User: The target is 5-formyltetrahydrofolate cyclo-ligase from Corynebacterium.

Target sequence: MDATTHRHKAAMRTAHLAGRRALRSDPDRKRALDDGIAAATLACIDAFGARGTNIAAYSPLSSEPAPVDIPARLADVARAVFLPISLPDGVLAWAQAGSDNSPGALGIAEPRGPRFTSAVLRSCGLVVAPALAVDRQGMRLGKGAGYYDRALTGLDAPVAAVVYDWEVVDAVPHNAFDQAVDAVITPQGFFRI

Starting minibinder: EEITLEAFLDSLSNSIISALFSNSEIGPFFALDSVPSVTKDGDKVELKDKSGKTKTFKLSELQ

A model of the two together, with the target as the first chain:
């Protein structure tokens, strides 16, 4: 990826993060948008025939799209919900949401279940991925650490990116190896690429 | 008959893969610190973890 593309992506990230920070001063609007995303995510699951299948999702940070309880809502319709765990060097592991497996030998606060590599995503009927922006060709802009780029490389399972409406942009800079998502989820609904 | 984990998963439908990862006895073989060797003979599969623990099953018996 050349230096111009790096600078363009960095500028886009800065702008979109600022827009998300501004939502913090309007919590009723943030809540309404996130509820719309939850509804759109369920509609997207239905459209991909993913009810009763494994679903990968994420635990939204306070500034990220989707309600904080989206994993619990998805667990009502999924076979299992897998959530990401950030490891060093841009690598994701995955653990099942709400899985309170037996605690480790030392007690209740220890690891709650097995951690899987991104191979578990191959078991999913839909992967619901965070993004800062996405274009109509399905190119996703992430936070820059490469976590989802690595996890999604070569994945055949369908992927939907989650963004706010204004984060659907004309073009996301990308190289020939960047993989398009299959759908985009916004507060207004979803669309397939 | 011994194949890589990637080749094994590539040979399966998404519904079978989902059943593998969701199975309480089979799924843990795919955990981050468990790197199974896979031996496949048609419908029969043996997973062996690095401690030597094995699980043998038929793909047709999943679900």
């Amino acid at each position: 990826m050349d230096a111009t593309t790096h600078r363009h992506k960095a500028a886009m990230r800065t702008a979109h993060l600022a827009g998300r920070r501004a939502l913090r001063s309007d919590p009723d609007r943030k809540r309404a948008l996130d509820d719309g995303i939850a509804a759109a995510t369920l509609a997207c699951i239905d459209a991909f025939g993913a009810r009763g299948t494994n679903i990968a999702a994420y635990s939204p940070l306070s500034s990220e799209p989707a309600p904080v309880d989206i994993p619990a809502r998805l667990a009502d319709v999924a076979r299992a919900v897998f959530l990401p765990i950030s490891l060093p060097d841009g690598v994701l592991a995955w653990a099942q949401a709400g899985s309170d497996n037996s605690p480790g030998a030392l007690g209740i606060a220890e690891p709650r279940g097995p951690r899987f590599t991104s191979a578990v995503l191959r078991s999913c009927g839909l992967v619901v991925a965070p993004a800062l922006a996405v274009d109509r060709q399905g190119m996703r802009l992430g936070k820059g650490a490469g976590y989802y780029d690595r996890a999604l490389t070569g994945l055949d399972a369908p992927v939907a990116a989650v963004v706010y409406d204004w984060e659907v942009v004309d073009a996301v800079p990308h190289n020939a190896f960047d993989q398009a998502v299959d759908a985009v989820i916004t507060p207004q609904g979803f669309f397939r690429i | 008959e011994e194949i890589t984990l990637e080749a094994f998963l590539d040979s399966l439908s998404n519904s079978i893969i989902s059943a593998l990862f969701s199975n309480s006895e089979i799924g843990p073989f795919f955990a981050l610190d468990s790197v199974p060797s896979v031996t496949k003979d048609g419908d029969k599969v043996e997973l062996k973890d690095k401690s030597g623990k094995t699980k043998t099953f038929k793909l047709s018996e999943l679900q």

Model: Every structure and binding outcome discussed here is a computational prediction, not a measurement.

User: The first round is F30K, in the binder's third helix. What is the expected affinity change?

Model: F30 has no reliable contacts, since the starting design has no well-defined placement on the target. A decrease is predicted. The variant is equally unsettled, so contacts cannot explain it.

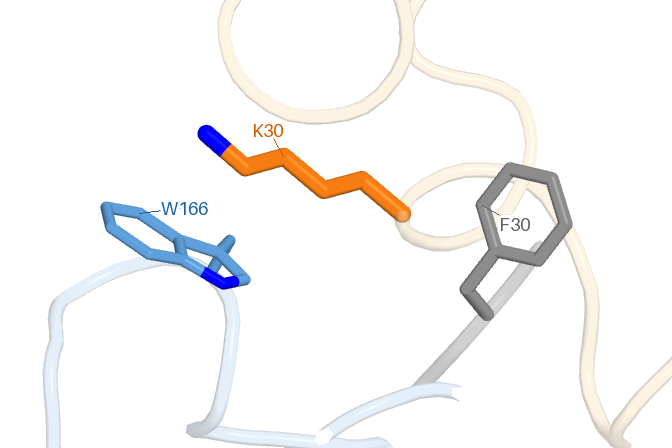
F30K near target W166, with the old binder overlaid on the new pose, the old side chain gray, the new one orange and target residues blue. Dashes in these pictures mark polar contacts in a single prediction; the text goes by what most predictions agree on, which may be fewer bonds.

User: How should D10W, in the first helix, rank against the starting design?

Model: D10 has no dependable partner either. Predicted binding falls below the start, and the bulky tryptophan brings no definite pose.

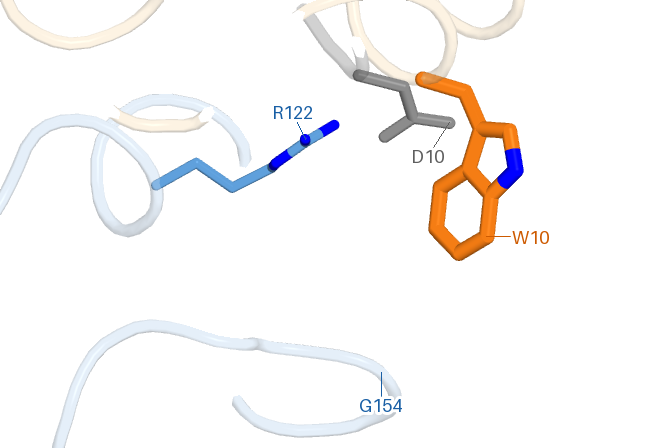
D10W with target R122 and G154.

User: Is predicted binding lost with F21L/L32D, in the second helix and a loop?

Model: Neither old residue has established contacts. Yes, predicted binding declines. The placement stays uncertain, and the two effects cannot be separated.

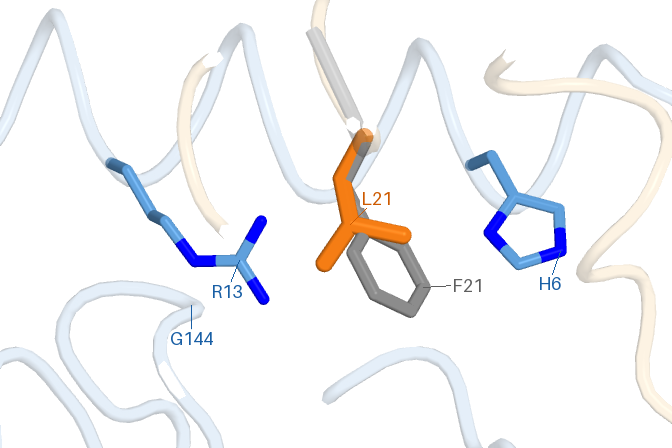
F21L with target H6, R13 and G144, the old binder overlaid on the new pose.

User: What affinity change is expected from L32K alone?

Model: With L32 still lacking a known partner, the prediction is a decrease. No trustworthy interface emerges to explain it, and the starting sequence remains the working design.

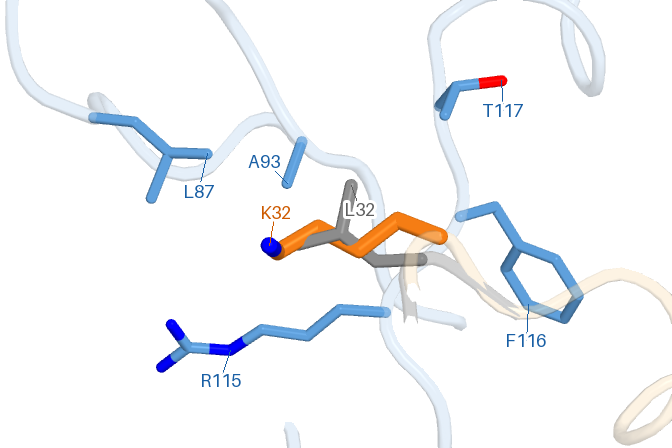
L32K with target L87, A93, R115, F116 and T117.

User: Where does N14R/L32I rank?

Model: N14, in the second helix, has no defined contacts, like L32. The pair ranks far above the start in predicted binding and becomes the working design.

A clear pose now appears. Binder R14 lies against target S123 and C124 and hydrogen-bonds to the C124 backbone. Binder I32 rests on target R115 and T117, with a backbone-to-backbone hydrogen bond to R115. These may act as two anchors, though neither replacement can be credited alone.

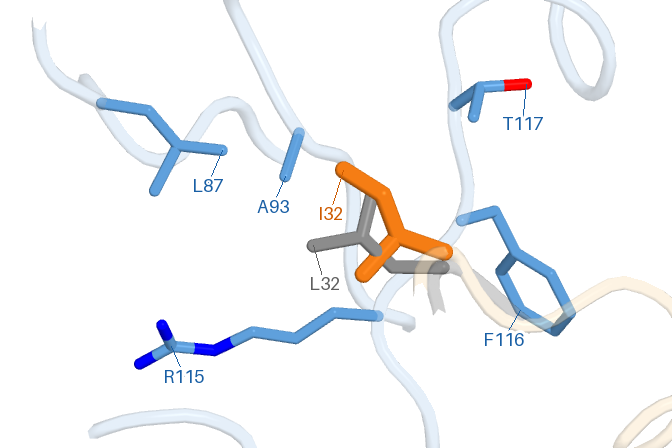
L32I with target L87, A93, R115, F116 and T117.

User: Does E6S/F30L cost predicted binding?

Model: Binder E6, in the first helix, grazes target R122, while F30 sits against target F116. No, predicted binding is preserved, and the working design stays. S6 and L30 keep those contacts amid small shifts elsewhere, suggesting that leucine can supply the nonpolar surface at 30.

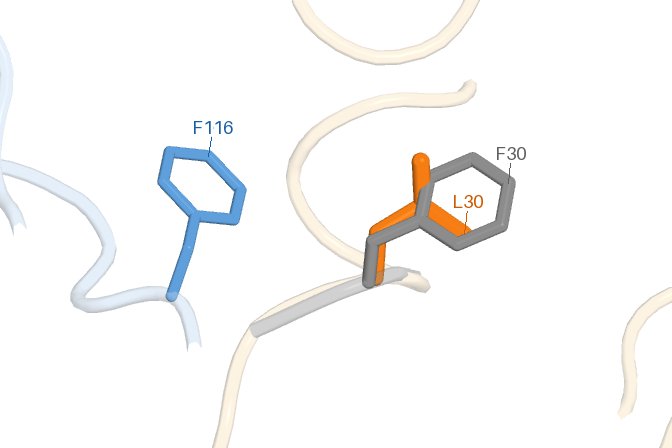
F30L with target F116.

User: What is the expected affinity change for F21A?

Model: Binder F21 nestles against target F116, A119 and V120. A large decrease is predicted, and the defined pose disappears. Alanine is probably too small to cover this hydrophobic patch.

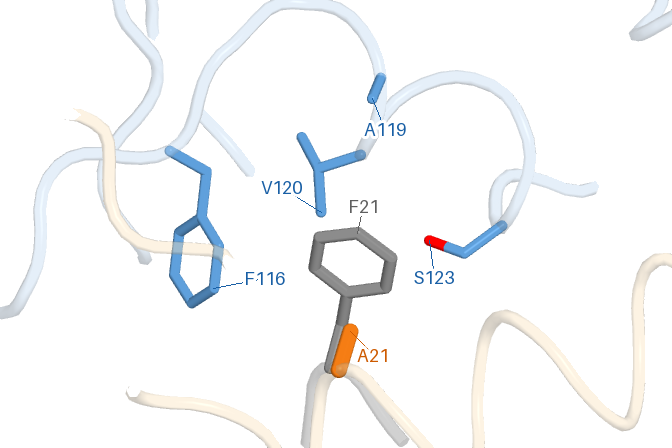
F21A with target F116, A119, V120 and S123.

User: How does A19G, in the second helix, compare with the working design?

Model: Binder A19 only brushes target R79. The variant is level in predicted binding and is not kept. Glycine makes the same glancing contact, so the methyl group seems to add little.

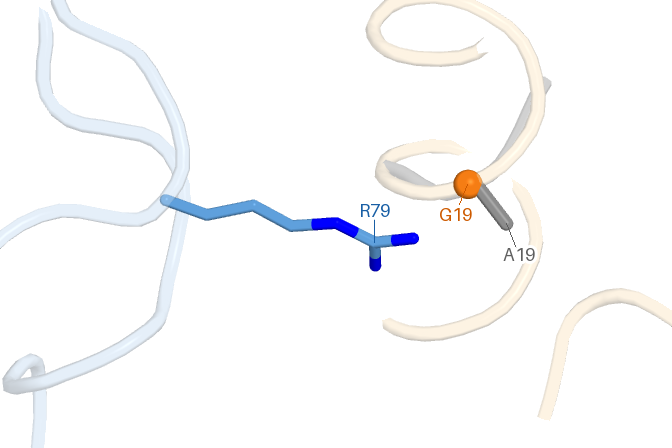
A19G with target R79.

User: Is predicted binding lost with L9K, in the first helix?

Model: Binder L9 leans on target R122. Yes, predicted binding declines sharply. K9 only skims target A119 and R122, and despite new contacts elsewhere, binder I17 loses its packing on R122 and binder R14 its packing on target C124. A positive charge beside the arginine may disturb this region.

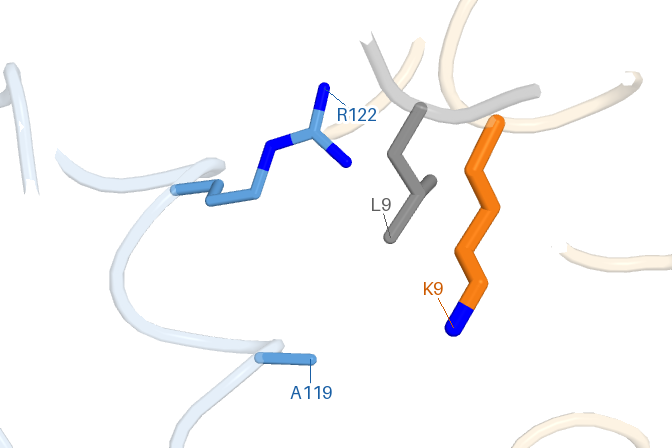
L9K with target A119 and R122.

User: What should I17L, in the second helix, do to affinity?

Model: Binder I17 contacts target R122 and S123. An increase is predicted, and I17L joins the working design. Leucine keeps both partners, while the backbone of binder L9 gains a hydrogen bond to R122. That bond also appears in variants with no gain, so leucine's shape or greater helix preference may matter more.

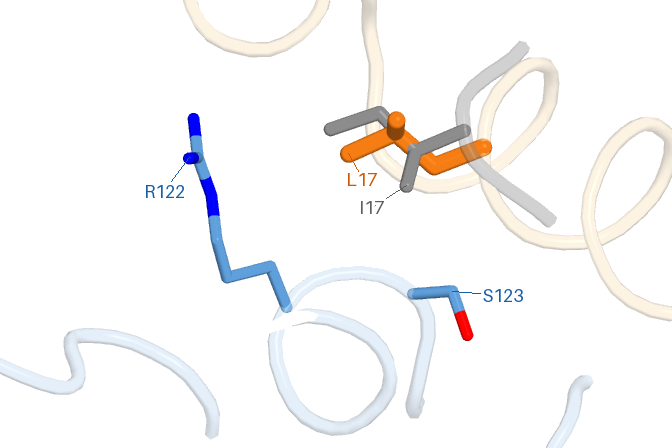
I17L with target R122 and S123.

User: How should F21Y be ranked?

Model: In the working design, F21 covers target F116 and V120. The variant ranks higher in predicted binding and is carried forward. Tyrosine keeps both contacts and reaches target S123, while binder S18 trades a hydrogen bond to the S123 backbone for bonds to target N54. The ring probably preserves the hydrophobic fit, with its hydroxyl suiting the patch's polar rim.

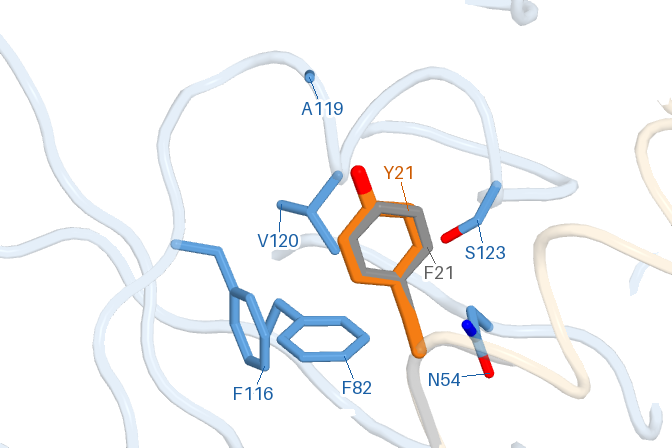
F21Y with target N54, F82, F116, A119, V120 and S123.

User: Does Y21A give up predicted binding?

Model: Y21 is seated on target F116, V120 and S123. Yes, predicted binding drops steeply. Alanine makes only faint contact with these and with target N54 and F82, and binder S18 loses its bond to the N54 backbone. Again, the patch appears to need a large side chain.

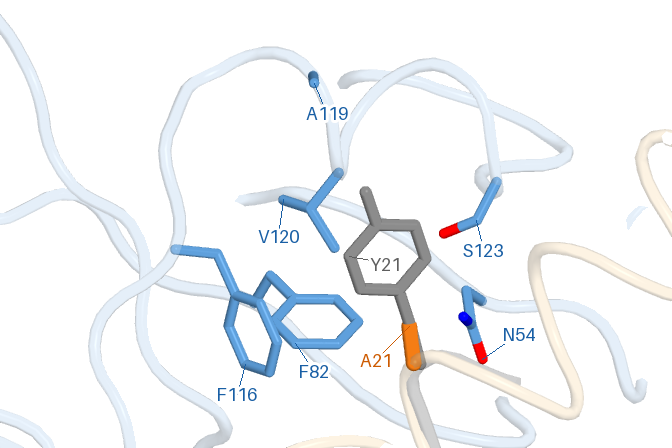
Y21A with target N54, F82, F116, A119, V120 and S123.

User: What affinity change is expected for R14M?

Model: Binder R14 now touches target S123, C124 and A157 and bonds to the C124 backbone. No change to speak of is predicted, so arginine stays. Methionine lacks that bond but lies along target T53, S123, C124 and G125, suggesting that a long side chain serves here even without a charge.

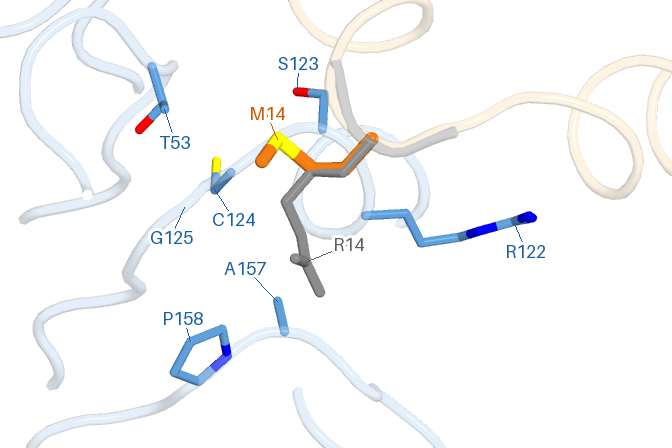
R14M with target T53, R122, S123, C124, G125, A157 and P158.

User: Where does A19P/F30Y stand against the working design?

Model: Binder A19 is just within reach of target R79, and F30 rests on target F116. The pair ranks lower in predicted binding. P19 presses closer to R79 and Y30 retains F116, so the contacts do not explain the drop. Proline may strain the second helix, but its effect is not isolated.

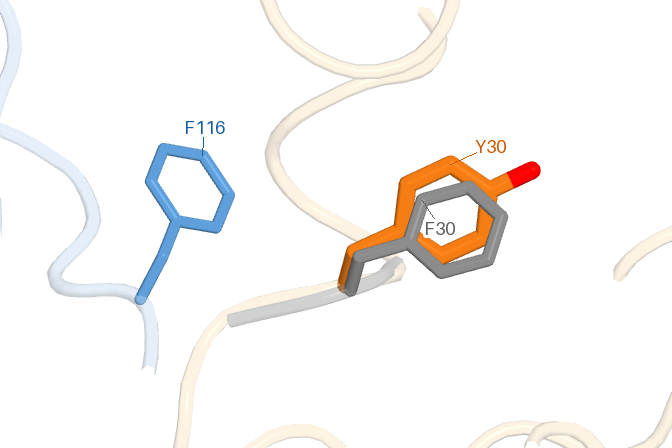
F30Y with target F116.

User: Is predicted binding lost with I32Q?

Model: Binder I32 contacts target A93, R115, F116 and T117 and pairs with the R115 backbone. Yes, predicted binding declines. Glutamine keeps the backbone bond and packing on R115 and F116, but loses A93 and T117. A branched, nonpolar side chain probably fills this spot better.

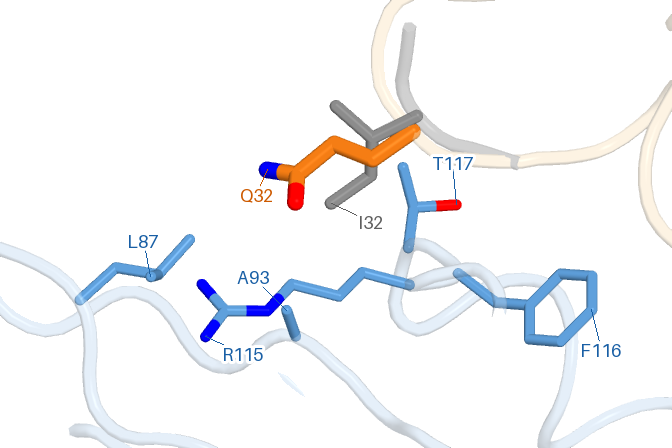
I32Q with target L87, A93, R115, F116 and T117.

User: What is the expected affinity change for S22T, in the second helix?

Model: Binder S22 lies against target R79 and hydrogen-bonds to it. An increase is predicted, and S22T enters the working design. Threonine keeps both interactions, and its extra methyl may steady them. The contacts alone do not explain the gain, as binder S18 loses hydrogen bonds to target N54 and binder I32 slips off target A93.

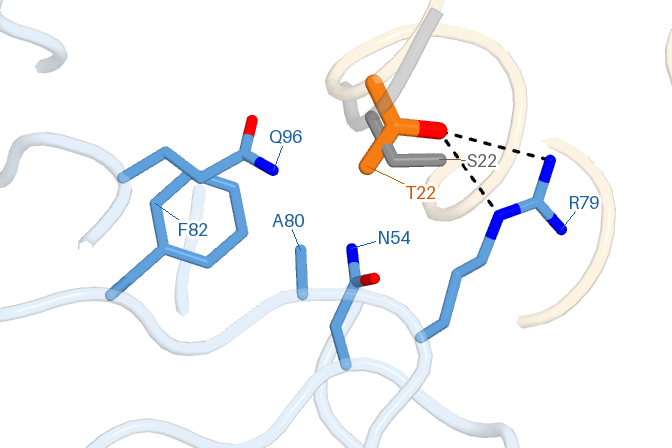
S22T with target N54, R79, A80, F82 and Q96.

User: How should I26L, in the third helix, be ranked?

Model: Binder I26 has no lasting contact with the target. The variant is level in predicted binding and is not adopted. Leucine also stays clear of the target, which likely explains the tolerance.

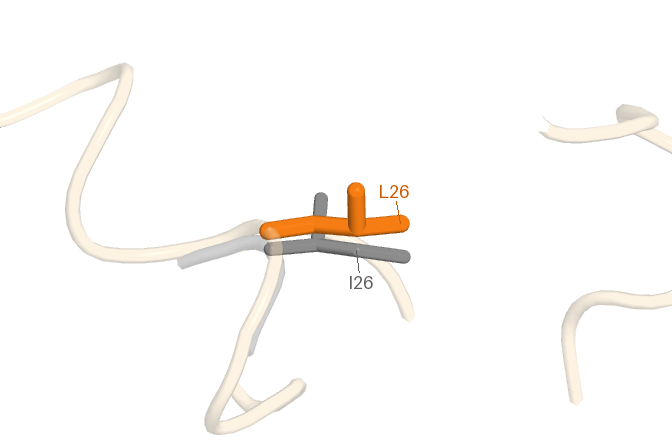
I26L, with no target residue close enough to draw.

User: Does Y21S/Q63T cost predicted binding?

Model: Binder Y21 packs against target F116 and V120, and the backbone of Q63, at the binder's C-terminus, bonds to target R79. Yes, predicted binding falls heavily. S21 hydrogen-bonds to target N54 but gives up the hydrophobic packing, and T63 makes no persistent contact. Losing the ring fits the alanine results, although Q63T may contribute.

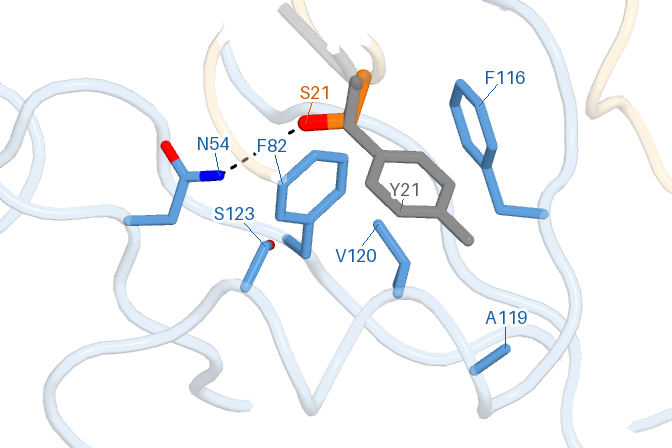
Y21S with target N54, F82, F116, A119, V120 and S123.

User: Which design is best overall?

Model: The one carrying N14R/I17L/F21Y/S22T/L32I, which has a well-defined modelled interface and far better predicted binding than the start.

Final sequence: EEITLEAFLDSLSRSILSALYTNSEIGPFFAIDSVPSVTKDGDKVELKDKSGKTKTFKLSELQ

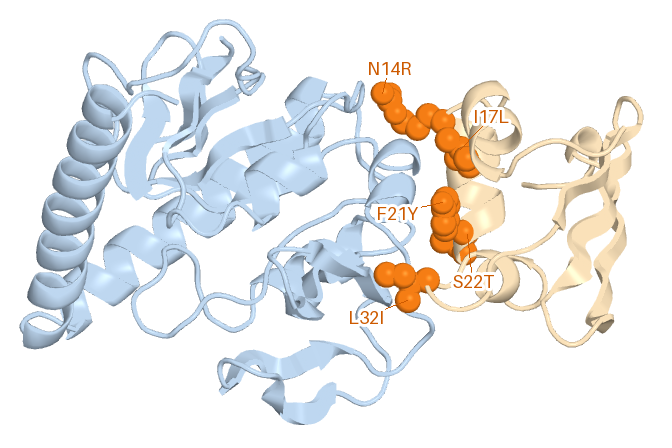
The final complex, with the target pale blue, the binder pale orange and side chains that differ from the start as orange spheres.

User: What does this target want from a binder?

Model: The predictions favor a large aromatic residue at binder position 21, tyrosine over phenylalanine, covering target F116 and V120. They favor isoleucine at 32, beside target R115 and T117 and paired with the R115 backbone, and a long side chain at 14, arginine or methionine, against target S123 and C124.

Around target R122, they favor leucine at binder positions 9 and 17, with binder D10 supplying a salt bridge. At target R79, they favor threonine at binder position 22, alongside a backbone bond from binder Q63. Binder P28 rests on target P114, and phenylalanine or apparently leucine at binder position 30 meets target F116.

In the binder, the predictions argue against small residues at 21, lysine at 9, and lysine or glutamine at 32. Proline at 19 with tyrosine at 30 is also disfavored, as are tryptophan at 10 and lysine at 30, though those last two are seen only without a settled pose.